Interviewer: The target is a lipocalin-like domain-containing protein from Sphingobacteriales.

Target sequence: MKIFKNLMVAFLLFGALSACKKSEGGDTQIGSGSMSAKVDGKDWTAGLAVQASKAGGVLALGGTGNGAQININIIAYSGPKSYPLGGPATGINPNQAIYTITNPLPPVAYNTMVGLGNGSLNVTKDEGGYVEGTFSYTARNQAGVTVTITDGKFKAKVQ

Starting minibinder sequence: SDEEVDEVYRLYVAAILRNKPMTKRMLKAEYEALSDDDDDDDEEEIEEAFERIMEAILDNFEDSKREAKRRLRAAQ

This is the structural model for those sequences.
Amino acid sequence: MKIFKNLMVAFLLFGALSACKKSEGGDTQIGSGSMSAKVDGKDWTAGLAVQASKAGGVLALGGTGNGAQININIIAYSGPKSYPLGGPATGINPNQAIYTITNPLPPVAYNTMVGLGNGSLNVTKDEGGYVEGTFSYTARNQAGVTVTITDGKFKAKVQ
Amino acid sequence: SDEEVDEVYRLYVAAILRNKPMTKRMLKAEYEALSDDDDDDDEEEIEEAFERIMEAILDNFEDSKREAKRRLRAAQ
């Protein structure tokens, strides 16, 4: 209960109130970096947390904010280039992206899969302890409902 | 093939489980930004929410594995 009600308070502070308070271009996030996208055409920003990891040859990206999380895992990460997410039904793609509604409960997870969209993660920089790039994908939940993620941008500290 | 789908989804699960600590830290960060008390009950609520979120992700992976096999067979 408390977590979900408090999330509404953060949502109200997210946009206009940040401009009215001791707000500047700074972030309130844990970790370092930024992540944003449009979720079915609506703005989403990872205002609470952004980070990455490279354990086990997998590039894992995560962003949290606005009642949702985006997670992207590139299984055989090999530096700056384009990595497919989803795609045509003629091939198997080992990479995955997830969009999870964390508020309200119960949570709803959407993930990429074969035969769904023509998404990608494009890593444009991998230097100085940060990875940076763009992404887009289409994801599906257990009810067969899809969500489309467009205009994804990220810069995430590798930890 | 069904075997290739099984292997790919095994890799998906392994990646999520390897990154479980990062995902949990990010959920805790979300909660802490909204609430600033040190109530132990809040920690239990965060843990419960995290487990429900992980369950939702993994359940959807299983459904997606089934659907992927269906689509690949239909494309042959």

All structures and effects on binding here are computed predictions, not measurements.

How does the binder fare with R52E+D63N+R71E?

Designer: It is predicted to bind worse. In the parent sequence, R52 rests on target L105 and P107, D63 forms a salt bridge with target R140, and R71 hydrogen-bonds to the target's G115 backbone. R71E could relieve repulsion from R140, but D63N removes an attraction to it. The candidate cannot be placed reliably, so its contacts are unknown.

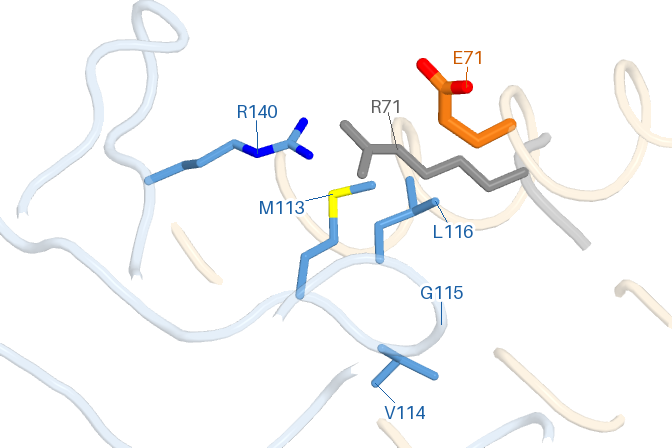
Binder R71E near target M113, G115 and R140, with the old side chain gray, the new one orange and target residues blue. Each close-up shows one of several predicted models, with close polar atoms joined by dashes; the discussion ignores those that don't recur across predictions.

Interviewer: What about Y12I+M26Q+R52M?

Designer: Predicted affinity is about the same, so the parent sequence stays. I12 keeps touching target P94 and Q96 but lacks tyrosine's hydrogen bonds to the N93 and N95 backbone. Q26 adds bonds to the target backbone at A49 and G62, and M52 lies against target P106 and P107. Gains and losses may cancel.

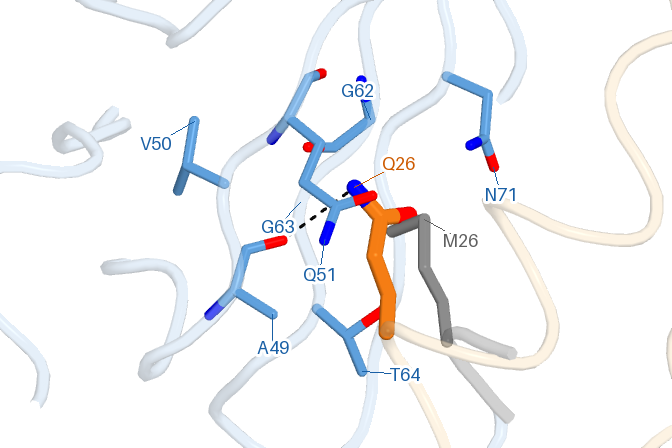
Binder M26Q beside target A49, G62 and N71.

Interviewer: And R18F+R71M+A75K?

Designer: That is computed to be unfavorable, with no dependable pose. The parent's R18 touches target A55, and its A75 grazes target A89. Methionine cannot reproduce an arginine side chain's hydrogen bond to target G115, which may contribute.

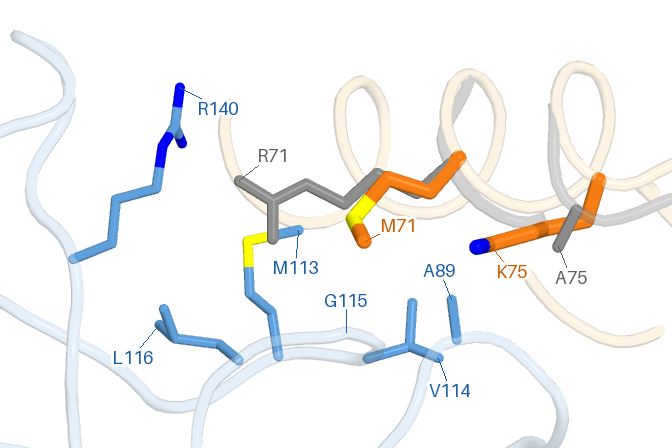
Binder R71M+A75K overlaid on the parent's pose, near target A89, M113 and G115.

Interviewer: What does A29P+E30Q+L34E do?

Designer: Predicted affinity decreases, and the placement becomes uncertain. The parent's A29 meets target I30, E30 meets target L7, L48 and T64, and L34 meets target N6, L7 and A10. Proline could disrupt the binder's first helix, while glutamate may suit leucine's partly nonpolar surroundings poorly.

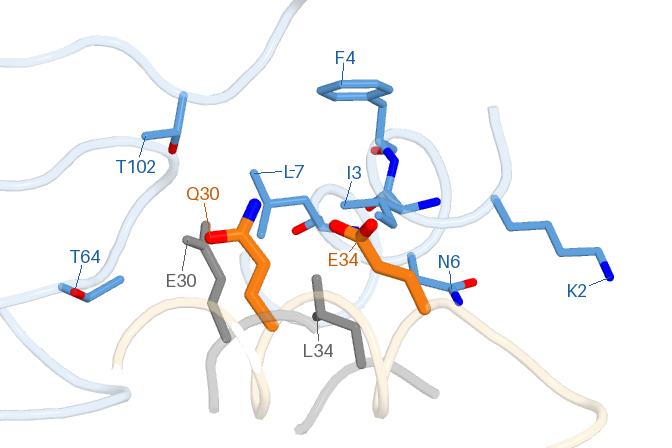
Binder E30Q+L34E overlaid on the parent's pose, near target N6, L7 and T64.

Interviewer: How about N60S+D63S, in the second helix?

Designer: It gives a predicted loss. Binder N60 normally hydrogen-bonds to target N111 and the backbone of A109, R140 and Q142. No reliable pose emerges, but serine is probably too short to span that network, and it lacks the charge for D63's salt bridge.

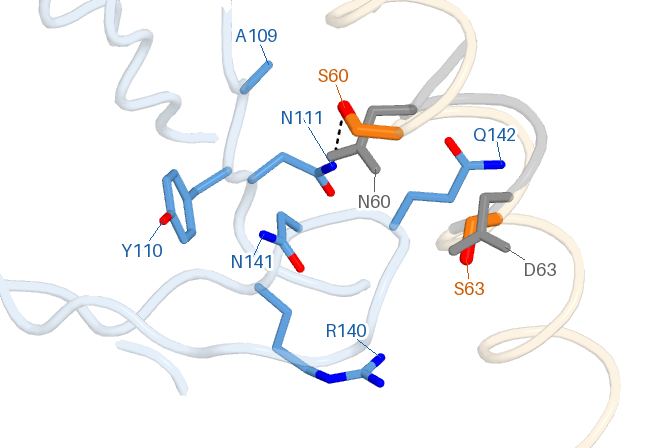
Binder N60S+D63S beside target A109, N111, R140 and Q142.

Interviewer: What happens with I57A+E67K+A75I?

Designer: This candidate is predicted to bind far worse. The parent's I57 covers target I98 and A109, while E67 lies against target M113 and R140. Alanine may leave a gap and lysine may repel R140; position 75 has little contact to lose. Without a trustworthy pose, these remain inferences.

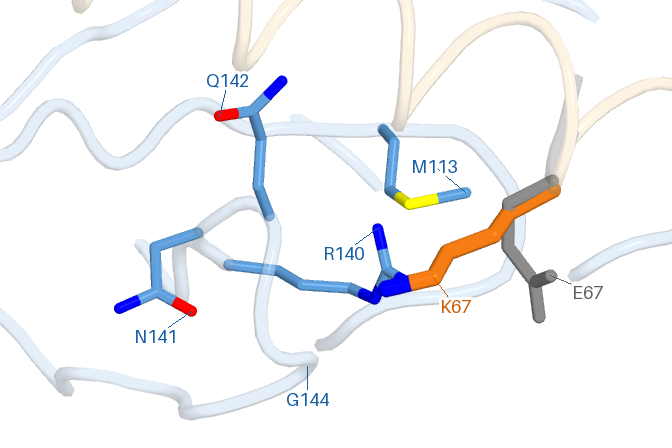
Binder E67K overlaid on the parent's pose, near target M113 and R140.

Interviewer: And E4W+Y9F+R52Q?

Designer: These mutations are predicted to be tolerated, with no real gain, so they are not kept. W4 reaches target V114 as well as I92, F9 makes no lasting contact, and Q52 keeps target P107 but loses L105. The binder shifts and sheds contacts elsewhere, perhaps offsetting tryptophan's added surface.

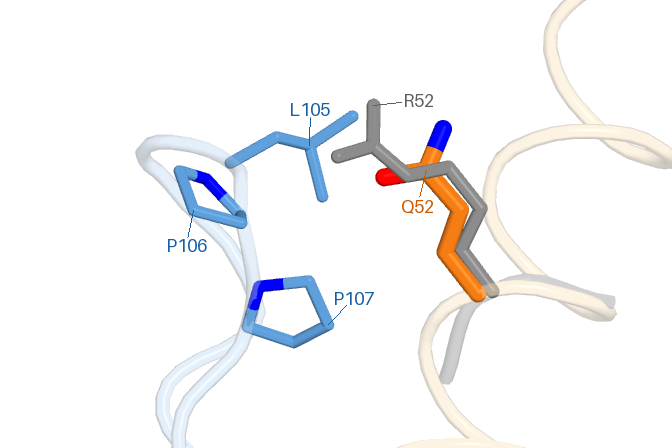
Binder R52Q beside target L105, P106 and P107.

Interviewer: What comes of T23I+M26Q?

Designer: A large predicted gain, and this becomes the parent sequence. T23 only brushes the target, whereas I23 hydrogen-bonds through its backbone to target Q69. Q26 preserves methionine's fit over target G62, G63 and T64, adding hydrogen bonds to the G62 backbone and N71. Glycines leave a strand's backbone accessible, which plausibly suits an amide. However, M26Q also appears in an earlier neutral candidate, so neither mutation earns the credit alone.

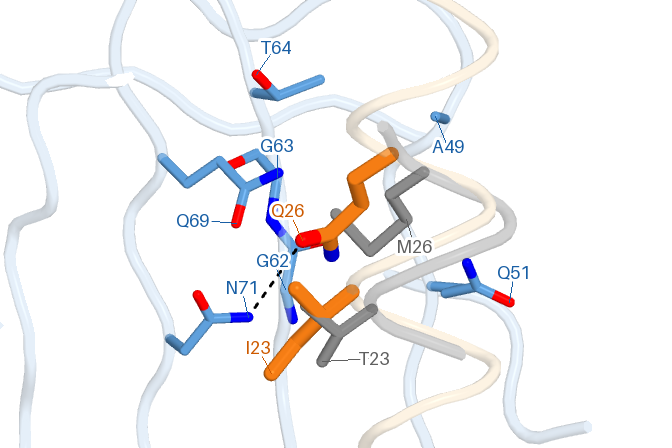
Binder T23I+M26Q near target G62, Q69 and N71.

Interviewer: On that parent, what does R25N+I57L+S64Q do?

Designer: Predicted affinity decreases sharply. The shorter N25 loses arginine's hydrogen bond to target Q51. L57 keeps the same partners, and Q64 still bonds to target N111 while reaching M113. Nearby, binder D63 loses its salt bridge and N60 its bond to the target's R140 backbone, so the longer glutamine may disturb its neighbors.

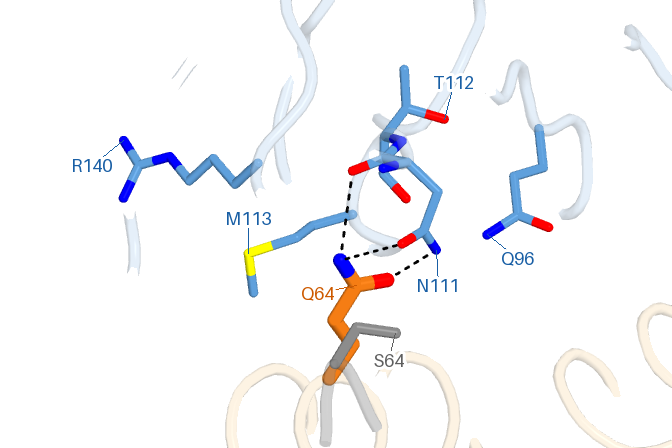
Binder S64Q beside target N111, M113 and R140.

Interviewer: How does Y9F+L34Y compare?

Designer: It is computed to be strongly unfavorable. Position 9 only skims the target with either ring, and Y34 gives up leucine's contacts with target N6 and A10. These small changes don't explain so large an effect.

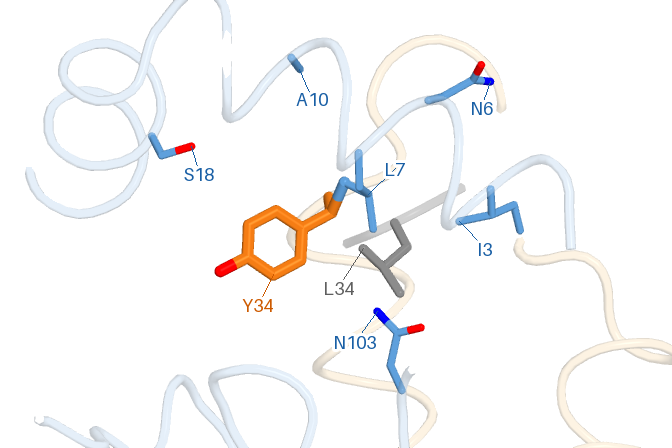
Binder L34Y with target N6, L7 and A10.

Interviewer: What about Y12A+E30F+A56S?

Designer: That combination is predicted to be very damaging. A12 loses tyrosine's bonds to target N93 and N95 and most of its packing. F30 trades glutamate's hydrogen bonds to target T64 and G67 for contact with L7, F14 and T64. S56 adds bonds to the target backbone at P107 and A109, apparently too little compensation.

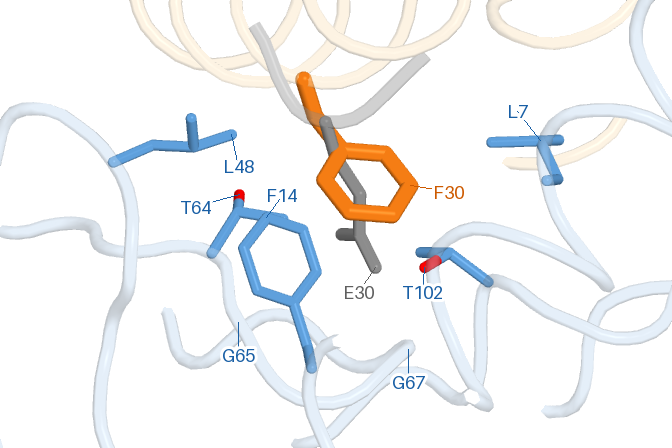
Binder E30F near target L7, F14, T64 and G67.

Interviewer: And M22N+R25L+E30N?

Designer: The predicted loss is large. M22 spreads across target Q51, A52 and A60, whereas N22 only hydrogen-bonds to Q51. L25 cannot keep arginine's bond to that residue, and N30 touches target T64 without glutamate's hydrogen bonds. Side-chain reach may matter along this stretch.

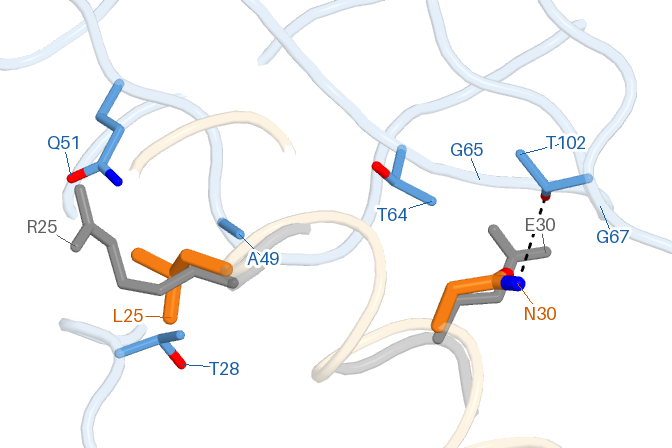
Binder R25L+E30N near target Q51, T64 and G67.

Interviewer: Where does I16K+A56D+D63E land?

Designer: It is predicted to bind much worse, and its position on the target is unresolved. The parent's I16 and A56 sit against target I98 and P107, respectively, where burying charges would probably be costly. E63 retains its charge, though its extra length could alter the salt bridge.

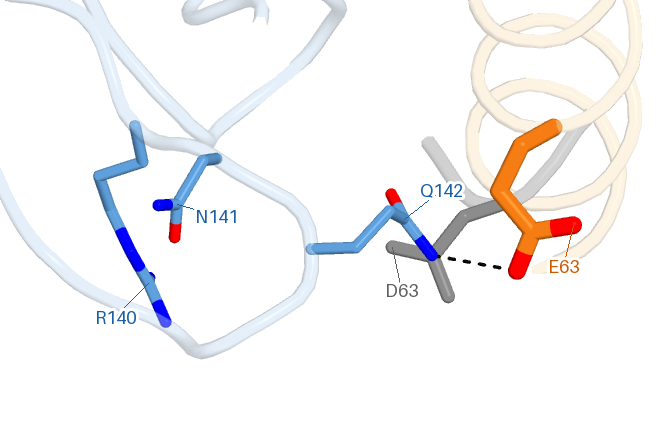
Binder D63E beside target R140, N141 and Q142.

Interviewer: What is the effect of A33Y+D63Y?

Designer: Predicted affinity decreases. Y33 reaches target L48, where alanine has no stable contact, and Y63 lies against target M113, N141 and Q142. But the salt bridge to target R140 disappears, as does binder E67's contact with it. Added aromatic surface seems not to replace the charge pairing.

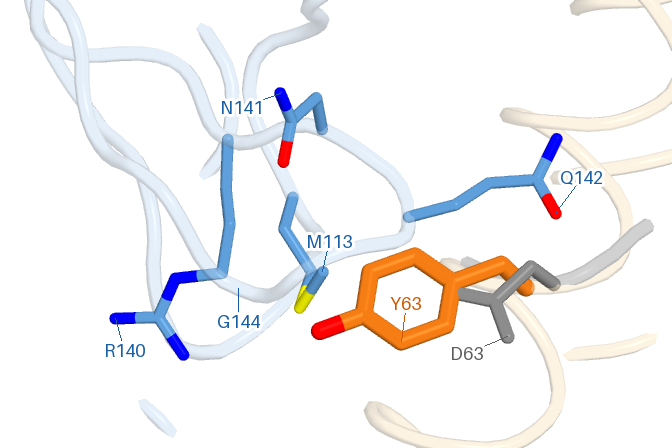
Binder D63Y near target M113, R140 and Q142.

Interviewer: And Y12R+A15N+N60D?

Designer: This is computed to be highly unfavorable, with no credible placement. It alters both the Y12 and N60 hydrogen-bond networks and enlarges A15, which sits against target N73. Aspartate resembles asparagine in shape, but its side chain cannot donate hydrogen bonds to backbone carbonyls, a possible cause.

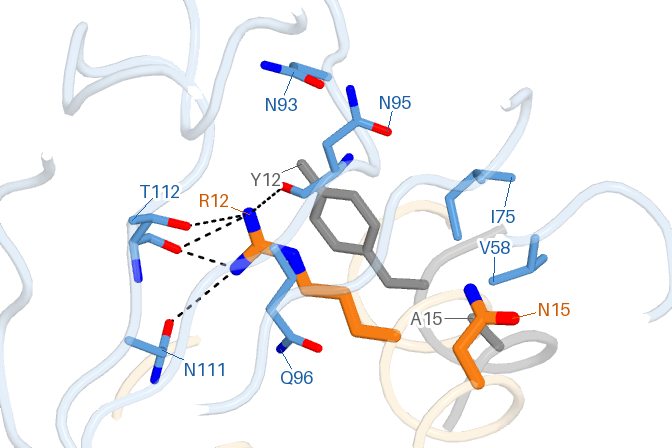
Binder Y12R+A15N near target N93, N95 and Q96.

Interviewer: How does L34V+E45A+F61Q fare?

Designer: Predicted affinity increases greatly, making this the parent sequence. F61 lies against target Q96, I98 and N111, whereas Q61 hydrogen-bonds to Q96 and N111, plausibly satisfying amides that a ring only covers. A45 settles against target K2, which glutamate scarcely reaches. Elsewhere, binder E30 gains a bond to target T102. V34 loses leucine's contacts with target N6 and A10, suggesting they are dispensable. No candidate separates the three mutations.

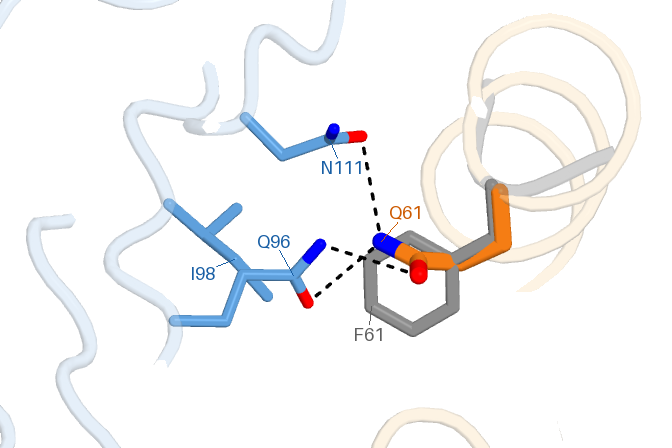
Binder F61Q beside target Q96, I98 and N111.

Interviewer: What does Y9F+N60T do?

Designer: It is predicted to be severely damaging. T60 retains target A109 and N111 as partners but loses asparagine's bonds to the A109, R140 and Q142 backbone. The binder shifts, and its Y12 loses the bond to target N95. Position 9 stays marginal, making N60T the likelier cause, although Y9F is never tested alone.

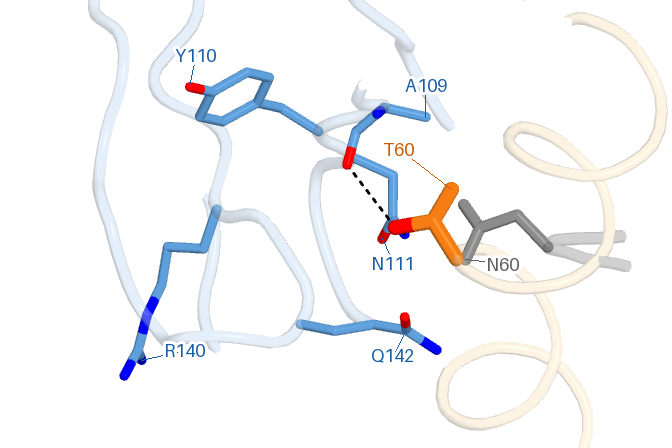
Binder N60T near target A109, N111, R140 and Q142, with the old binder overlaid on the new pose.

Interviewer: Which design is best overall?

Designer: The one carrying T23I+M26Q+L34V+E45A+F61Q. It is predicted to bind far better than the start, with a confidently modelled interface.

Final sequence: SDEEVDEVYRLYVAAILRNKPMIKRQLKAEYEAVSDDDDDDDEEAIEEAFERIMEAILDNQEDSKREAKRRLRAAQ

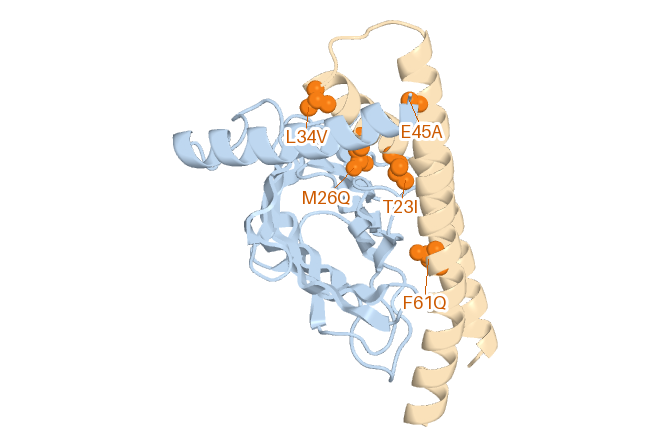
The final complex, with the target pale blue, the binder pale orange and side chains differing from the start as orange spheres.

Interviewer: What does this target want from a binder?

Designer: The predictions favor well-placed hydrogen bonds, often to the target's backbone, though the mutations come in groups and individual roles are inferred. On the binder's first helix, that means tyrosine at 12 for the target's N93 to N95 loop, arginine at 25 for target Q51, glutamine at 26 for the target's G62 to T64 strand and N71, and glutamate at 30 for target T64 and T102. On the second, they favor asparagine at 60 for the target backbone at A109, R140 and Q142, glutamine at 61 for target Q96 and N111, and aspartate at 63 for target R140.

Nonpolar binder residues support these bonds: I16 on target I98, M22 on target A52 and A60, A56 on target P107 and I57 on target A109. The predictions argue against putting charges at binder 16 and 56, replacing N60, removing the charge at 63, or trading hydrogen bonds for aromatic bulk.